Biochemist: The target is a polymerase nucleotidyl transferase domain-containing protein: MTLEELKYKTESVFDKYPIKYAGVFGSFARGEEKSDSDVDIMIDYYRPFSLLDLIGLENNLKDLLQKKVDVVTENGASKYMKPNMLRDLKVFYGSR

The starting minibinder is: MSMEKLYKKLLKFAYDDPETGNRQLTEEIKKYEKKPKKGKNKEFLEMFKSIKKKVEEKLKEMQ

This is the structural model for those sequences.
Amino acid sequence: MTLEELKYKTESVFDKYPIKYAGVFGSFARGEEKSDSDVDIMIDYYRPFSLLDLIGLENNLKDLLQKKVDVVTENGASKYMKPNMLRDLKVFYGSR
Amino acid sequence: MSMEKLYKKLLKFAYDDPETGNRQLTEEIKKYEKKPKKGKNKEFLEMFKSIKKKVEEKLKEMQ
Repeated sequence: MTLEELKYKTESVFDKYPIKYAGVFGSFARGEEKSDSDVDIMIDYYRPFSLLDLIGLENNLKDLLQKKVDVVTENGASKYMKPNMLRDLKVFYGSR
Repeated sequence: MSMEKLYKKLLKFAYDDPETGNRQLTEEIKKYEKKPKKGKNKEFLEMFKSIKKKVEEKLKEMQ
């Protein structure tokens, strides 16, 4: 699955939430993904945005993509890992 | 996703705005207490209560 395919497939799901941006990082962003790899997605959002919205977004993406999806908020990312995540980040929805 | 991974994710999310997070957790706890206390419902209820306790501790530290 290419980044353009990811963007096209997921746009309607992200449109349901006040998402500032979404980007891929990790193995998918590096082109190293395997069939059983998680799709690692970093987001930022505008308020209001609840813990249920986060769970709902992740579940909708899992159902849509038929893959394991891990959604991480920019602020919730580990300060030690965030520089590496941001270095690999490829934004496909909205703008950072 | 394991309950442990979900717990950590929601805790970090709630810590971003602890006052709002505490209010949202109160609402979820009320909803889940009305459900049968078995299986996933019980697991989610216990998880929300544990997160809320941590968020309350953080709010006290911020005062």

Structural biologist: All the structures and effects we discuss are computed predictions, untested by experiment.

Biochemist: Does F13W with D17E make a better, worse or equivalent binder?

Structural biologist: A worse one, by prediction. The binder's Phe13, on helix 1, nestles against target Tyr45, Phe49, Ser50, Leu51 and Leu54, while its loop residue Asp17 forms a salt bridge with target Arg47. The mutant cannot be placed reliably. Tryptophan may be too bulky or glutamate too long, but their effects cannot be separated.

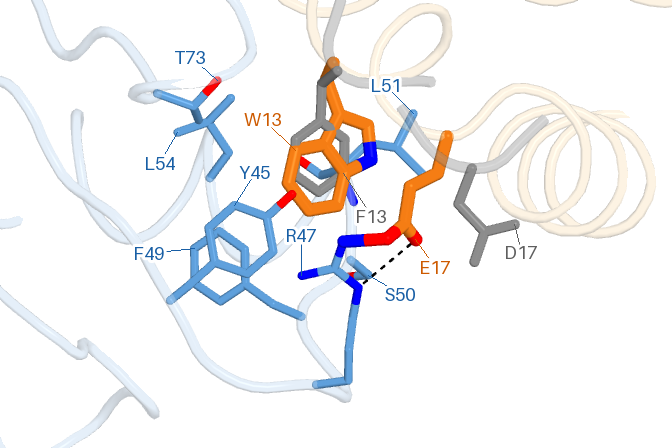
F13W and D17E near target Tyr45, Arg47 and Phe49, with old side chains gray, new ones orange and target residues blue. The close-ups each come from a single predicted structure, whose polar contacts are dashed; the text follows the consensus of the predictions, so the two can differ.

Biochemist: After K8R and T20Q, does binding go down?

Structural biologist: No, it is predicted to go up, and this becomes the working design. Binder position 8 makes no lasting contact either way. On helix 2, Gln20 grazes target Arg47 and Phe49, where Thr20 has no stable partner. Longer reach may help, though neither mutation can take sole credit.

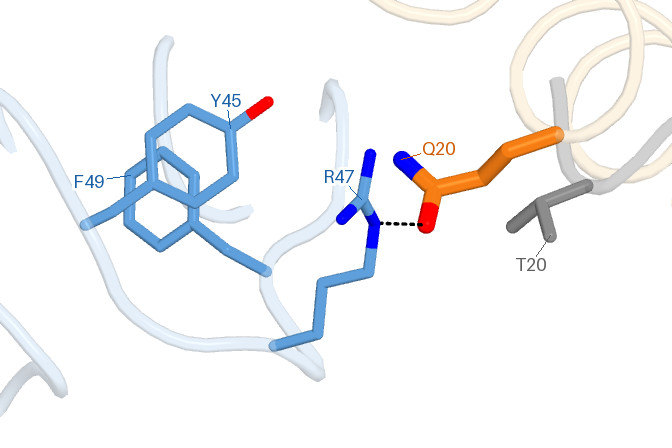
T20Q beside target Tyr45, Arg47 and Phe49.

Biochemist: In which direction do M1T and L6F shift affinity?

Structural biologist: Downward, the predictions say. Binder Met1 only brushes target Glu58 and Lys62, while binder Leu6 rests against target Ile55. No dependable binding arrangement emerges afterward. An aromatic ring may fit poorly there, but losing methionine could also matter.

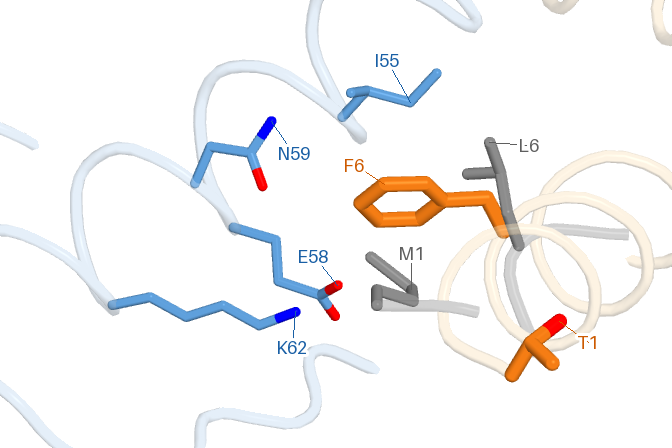
M1T and L6F with target Ile55, Glu58 and Lys62.

Biochemist: Is Q24A expected to enhance or reduce affinity?

Structural biologist: It is expected to reduce it greatly. Binder Gln24, on helix 2, hydrogen-bonds to the backbone of target Phe49 and Leu51 and lies against Ser50 and Leu51. Alanine's methyl group cannot make those bonds, which may explain why this design finds no convincing position on the target.

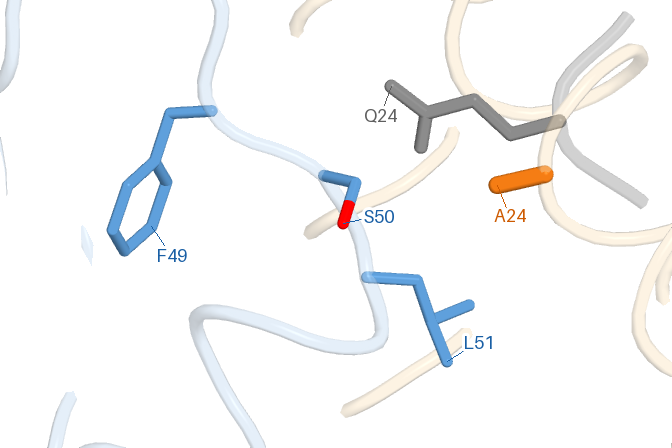
Q24A beside target Phe49, Ser50 and Leu51.

Biochemist: Is binding preserved, improved or reduced following K12H?

Structural biologist: Improved in the predictions, so His12 joins the working design. Either side chain on helix 1 merely skims target Gly76, and binder Gln24 loses its packing against target Leu51. These contacts don't explain the gain.

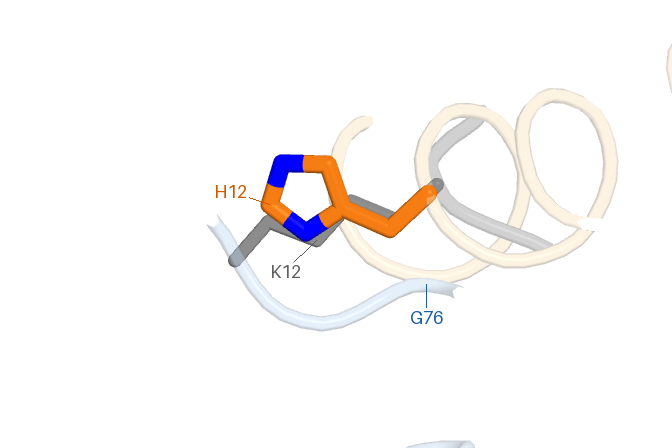
K12H near target Gly76.

Biochemist: How about Y15G: better, worse or equivalent?

Structural biologist: Worse, as modelled. Neither residue at this helix 1 position holds a target contact, although binder Gln24 settles against target Leu51 again. Glycine's flexibility may destabilize the helix here.

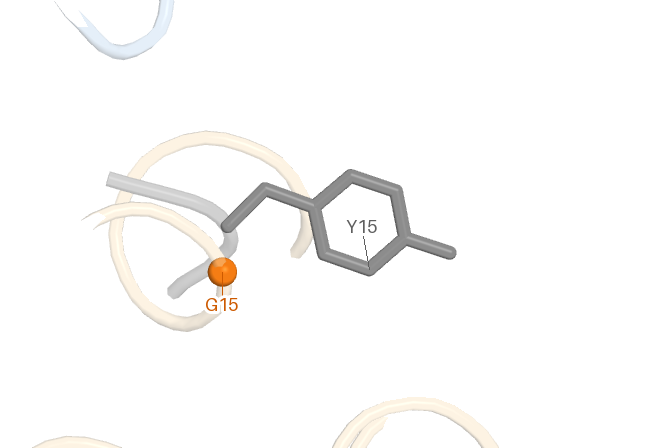
Y15G, with no target residue close enough to draw.

Biochemist: Does binding fall after D16G?

Structural biologist: No, predicted binding rises sharply, and the working design takes Gly16. Binder Asp16 hydrogen-bonds to target Tyr45 and Asn75 and leans on the latter, whereas glycine bonds to Asn75 through its own backbone. At the end of helix 1, having no side chain may allow a closer approach or an easier turn.

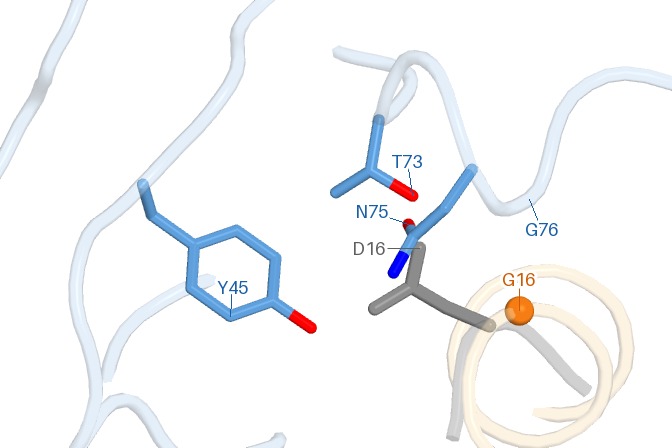
D16G with target Tyr45, Thr73 and Asn75.

Biochemist: Which way does G16R move affinity?

Structural biologist: Steeply downward, by prediction. Binder Gly16 offers that backbone bond to target Asn75, but with arginine the complex becomes uncertain. That fits a site with little room, or a turn that prefers glycine.

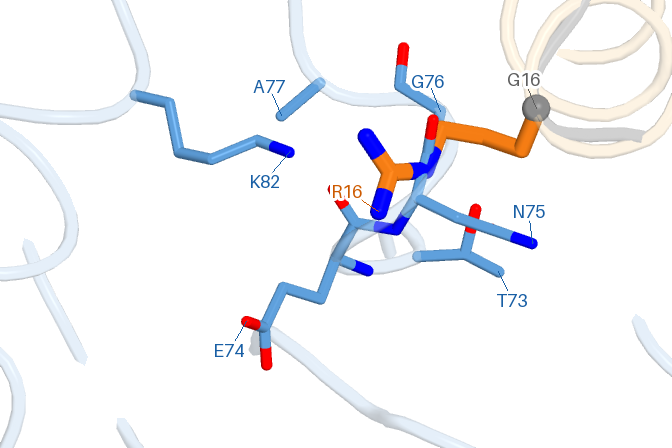
G16R laid onto the earlier design's pose, near target Thr73, Glu74 and Asn75.

Biochemist: Should E28Q be affinity-enhancing or affinity-reducing?

Structural biologist: It is expected to be neither, so Glu28 stays. This helix 2 residue lies against target Leu51 and Leu52, while glutamine keeps only Leu51. The negative charge seems dispensable.

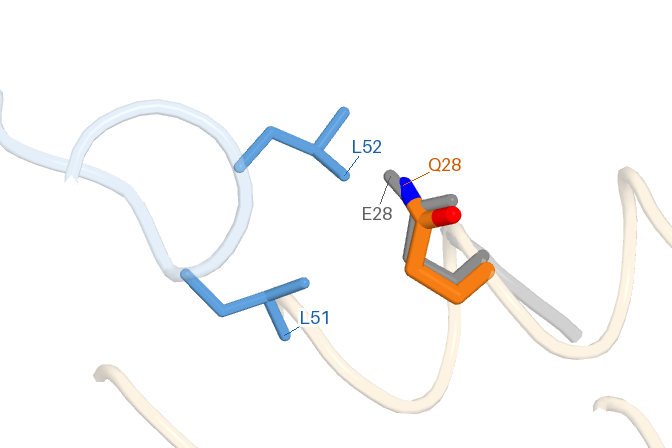
E28Q beside target Leu51 and Leu52.

Biochemist: Does E28R preserve, improve or reduce binding?

Structural biologist: It preserves predicted binding and is not adopted. Arginine touches the same target leucines as glutamate despite its opposite charge, suggesting that the side chain's carbon stretch does the packing.

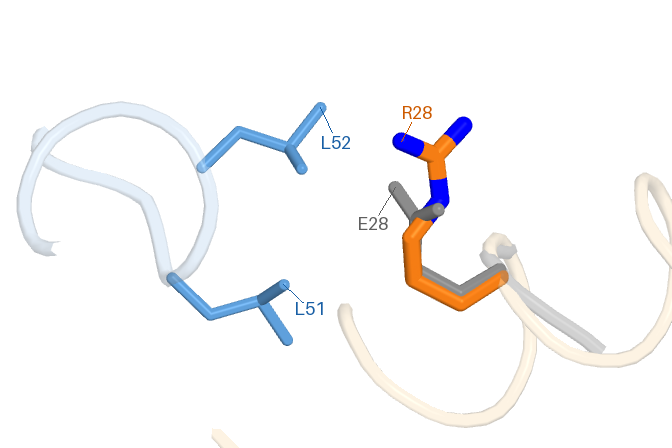
E28R beside target Leu51 and Leu52.

Biochemist: Is the L10I design better, worse or equivalent?

Structural biologist: Equivalent, as computed, so Leu10 remains. From helix 1, leucine meets target Leu51 and Ile55. Isoleucine keeps only Leu51, but binder Lys9 picks up target Ile55, perhaps compensating.

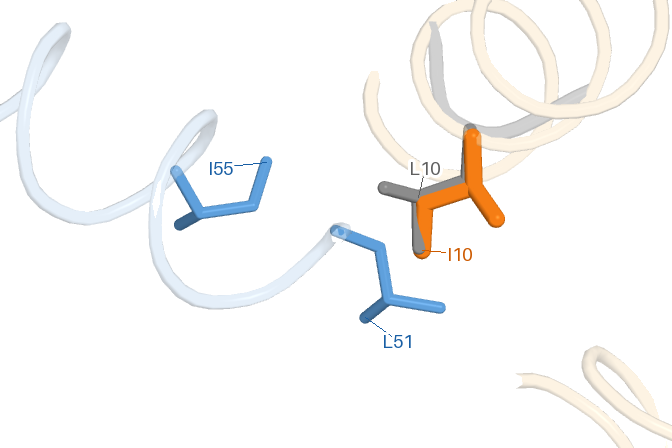
L10I with target Leu51 and Ile55.

Biochemist: With K9P and G16M together, does binding go down?

Structural biologist: Yes, it is predicted to fall a long way. Binder Lys9 lies along target Leu54 and Glu58, forms salt bridges with Glu58 and Asp70, and hydrogen-bonds to the Val71 backbone. Binder Gly16 bonds to target Asn75. The mutant has no trustworthy placement. Proline removes the charge and may disrupt helix 1, while methionine may crowd its end, so either could be responsible.

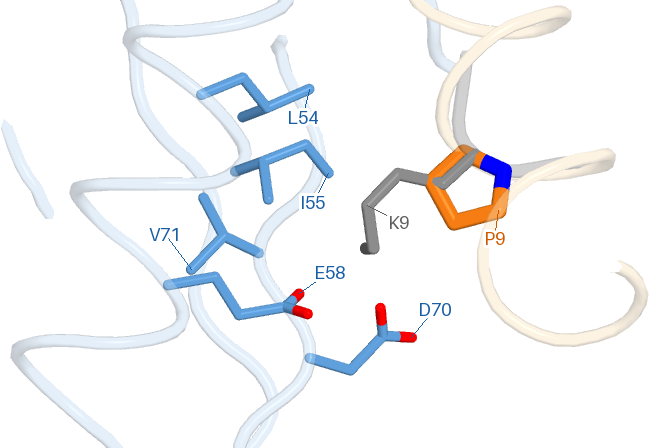
K9P laid onto the earlier design's pose, near target Glu58, Asp70 and Val71.

Biochemist: Where does K9H alone send affinity?

Structural biologist: Far downward in the predictions. Histidine hydrogen-bonds to target Glu58 and touches Asp70, but loses the salt bridges, the Val71 bond and the Leu54 packing. New contacts elsewhere, including a salt bridge from binder Lys5 to target Asp70, don't make up the difference. This acidic patch seems to need lysine's reach and charge, and histidine is shorter and mostly neutral.

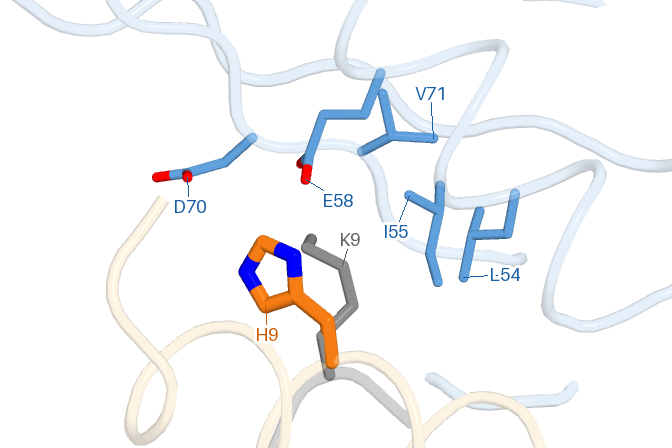
K9H with target Leu54, Glu58, Asp70 and Val71.

Biochemist: Would you expect E28M to enhance or reduce affinity?

Structural biologist: Neither is expected, and the working design keeps Glu28. Methionine covers target Leu51 and Leu52 as glutamate does, so extra hydrophobicity apparently adds little.

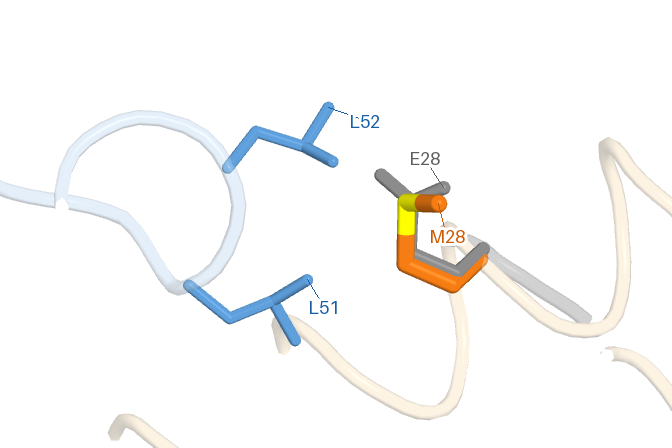
E28M beside target Leu51 and Leu52.

Biochemist: Following L6W, is binding preserved, improved or reduced?

Structural biologist: Reduced, as modelled. Both side chains reach from helix 1 to target Ile55, so the contacts give no clear cause. Together with the design containing L6F, it hints that aromatic bulk is unwelcome here.

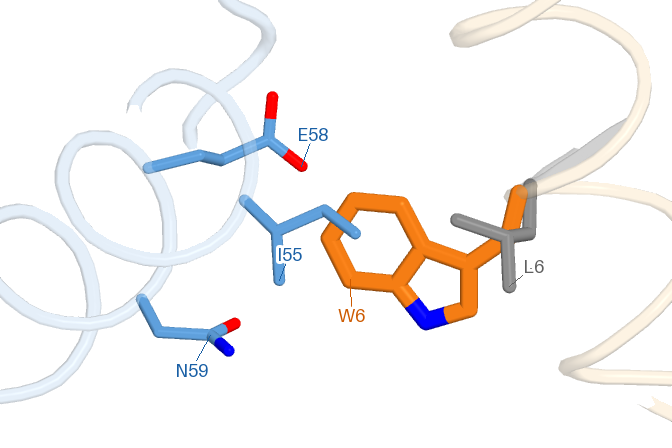
L6W near target Ile55, Glu58 and Asn59.

Biochemist: How do you rate L25V: better, worse or equivalent?

Structural biologist: Equivalent by prediction, so Leu25 is retained. On helix 2, leucine sits against target Leu51, which the shorter valine hardly reaches. Binder Phe48 gains contact with that target residue, possibly filling the gap.

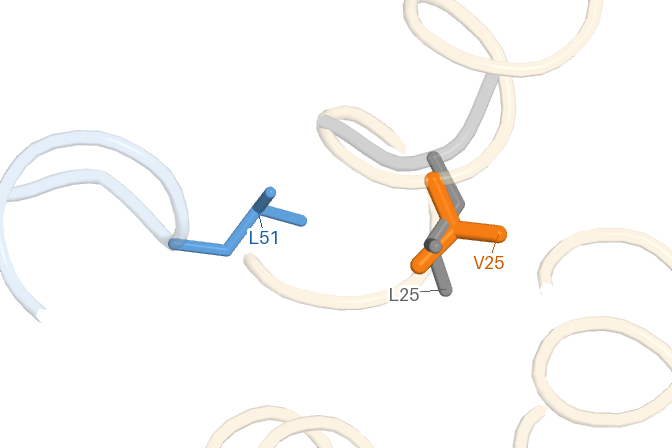
L25V beside target Leu51.

Biochemist: Does binding drop after Q24H?

Structural biologist: Yes, a large drop is predicted. Histidine rests on target Ser50 and Leu51 but lacks glutamine's bonds to the Phe49 and Leu51 backbone. Among other shifts, binder Arg23 comes near the like-charged target Arg47, and binder Glu28 leaves target Leu51. As with alanine, the missing hydrogen bonds are a plausible cause.

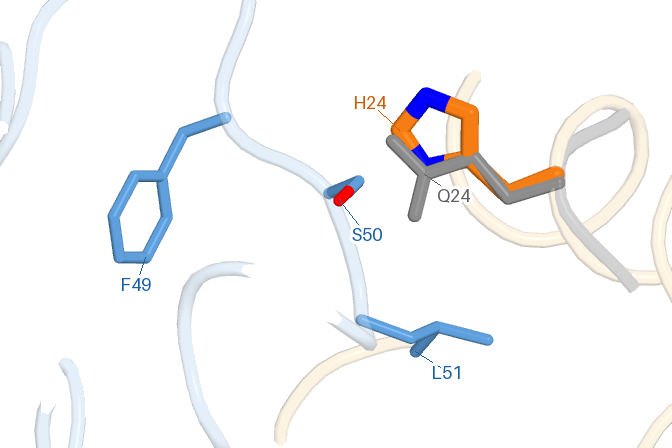
Q24H with target Phe49, Ser50 and Leu51.

Biochemist: In which direction does Q20R take affinity?

Structural biologist: Sharply downward, as computed. In the working design, Gln20 now hydrogen-bonds to target Tyr45 and Arg47. Arginine keeps only the Tyr45 bond, and binder Gly16 loses its bond to target Asn75. Repulsion from target Arg47 may unsettle this region.

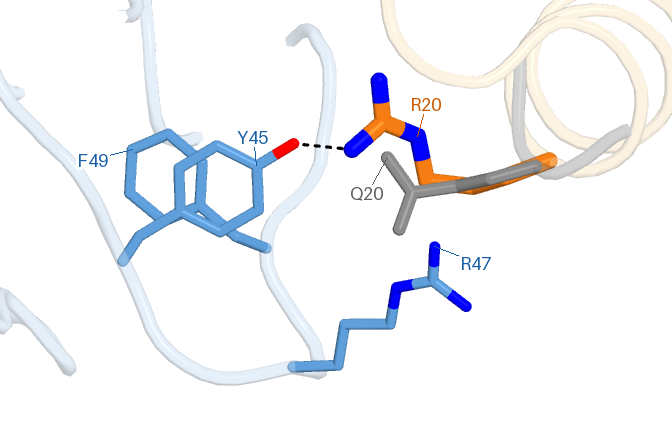
Q20R near target Tyr45, Arg47 and Phe49.

Biochemist: Which design is best overall?

Structural biologist: The one carrying K8R, K12H, D16G and T20Q. It is predicted to bind far better than the start, with a confidently modelled interface: MSMEKLYRKLLHFAYGDPEQGNRQLTEEIKKYEKKPKKGKNKEFLEMFKSIKKKVEEKLKEMQ

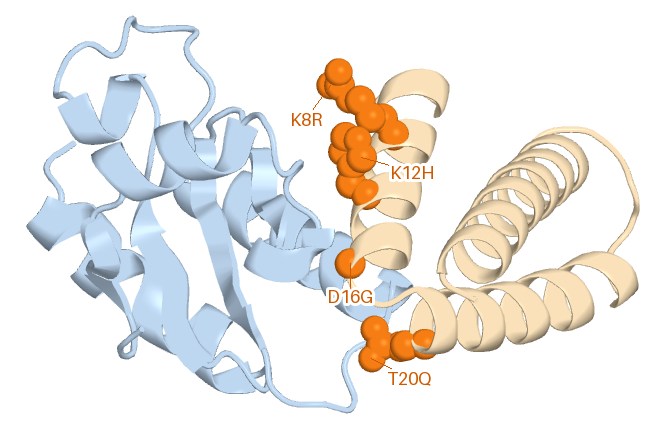
The final complex, with the target pale blue, the binder pale orange and side chains that differ from the start as orange spheres.

Biochemist: So what does this target want from a binder?

Structural biologist: The predictions favor hydrophobic packing framed by precise polar contacts. Binder Phe13 sits among target Tyr45, Phe49, Leu51 and Leu54, while aliphatic side chains at binder positions 6, 10 and 25 cover target Leu51 and Ile55. Around them, the favored binder residues are Lys9 for target Glu58 and Asp70, Gln24 for the target backbone at Phe49 and Leu51, and Gly16 beside target Asn75. Binder Asp17 and Gln20 offer target Arg47 an acid and a neutral amide.

On the binder, position 28 accepts varied long side chains, and isoleucine at 10 or valine at 25 is tolerated. The predictions argue against replacing Lys9 or Gln24, and against arginine at 16 or 20, tryptophan at 6 and glycine at 15.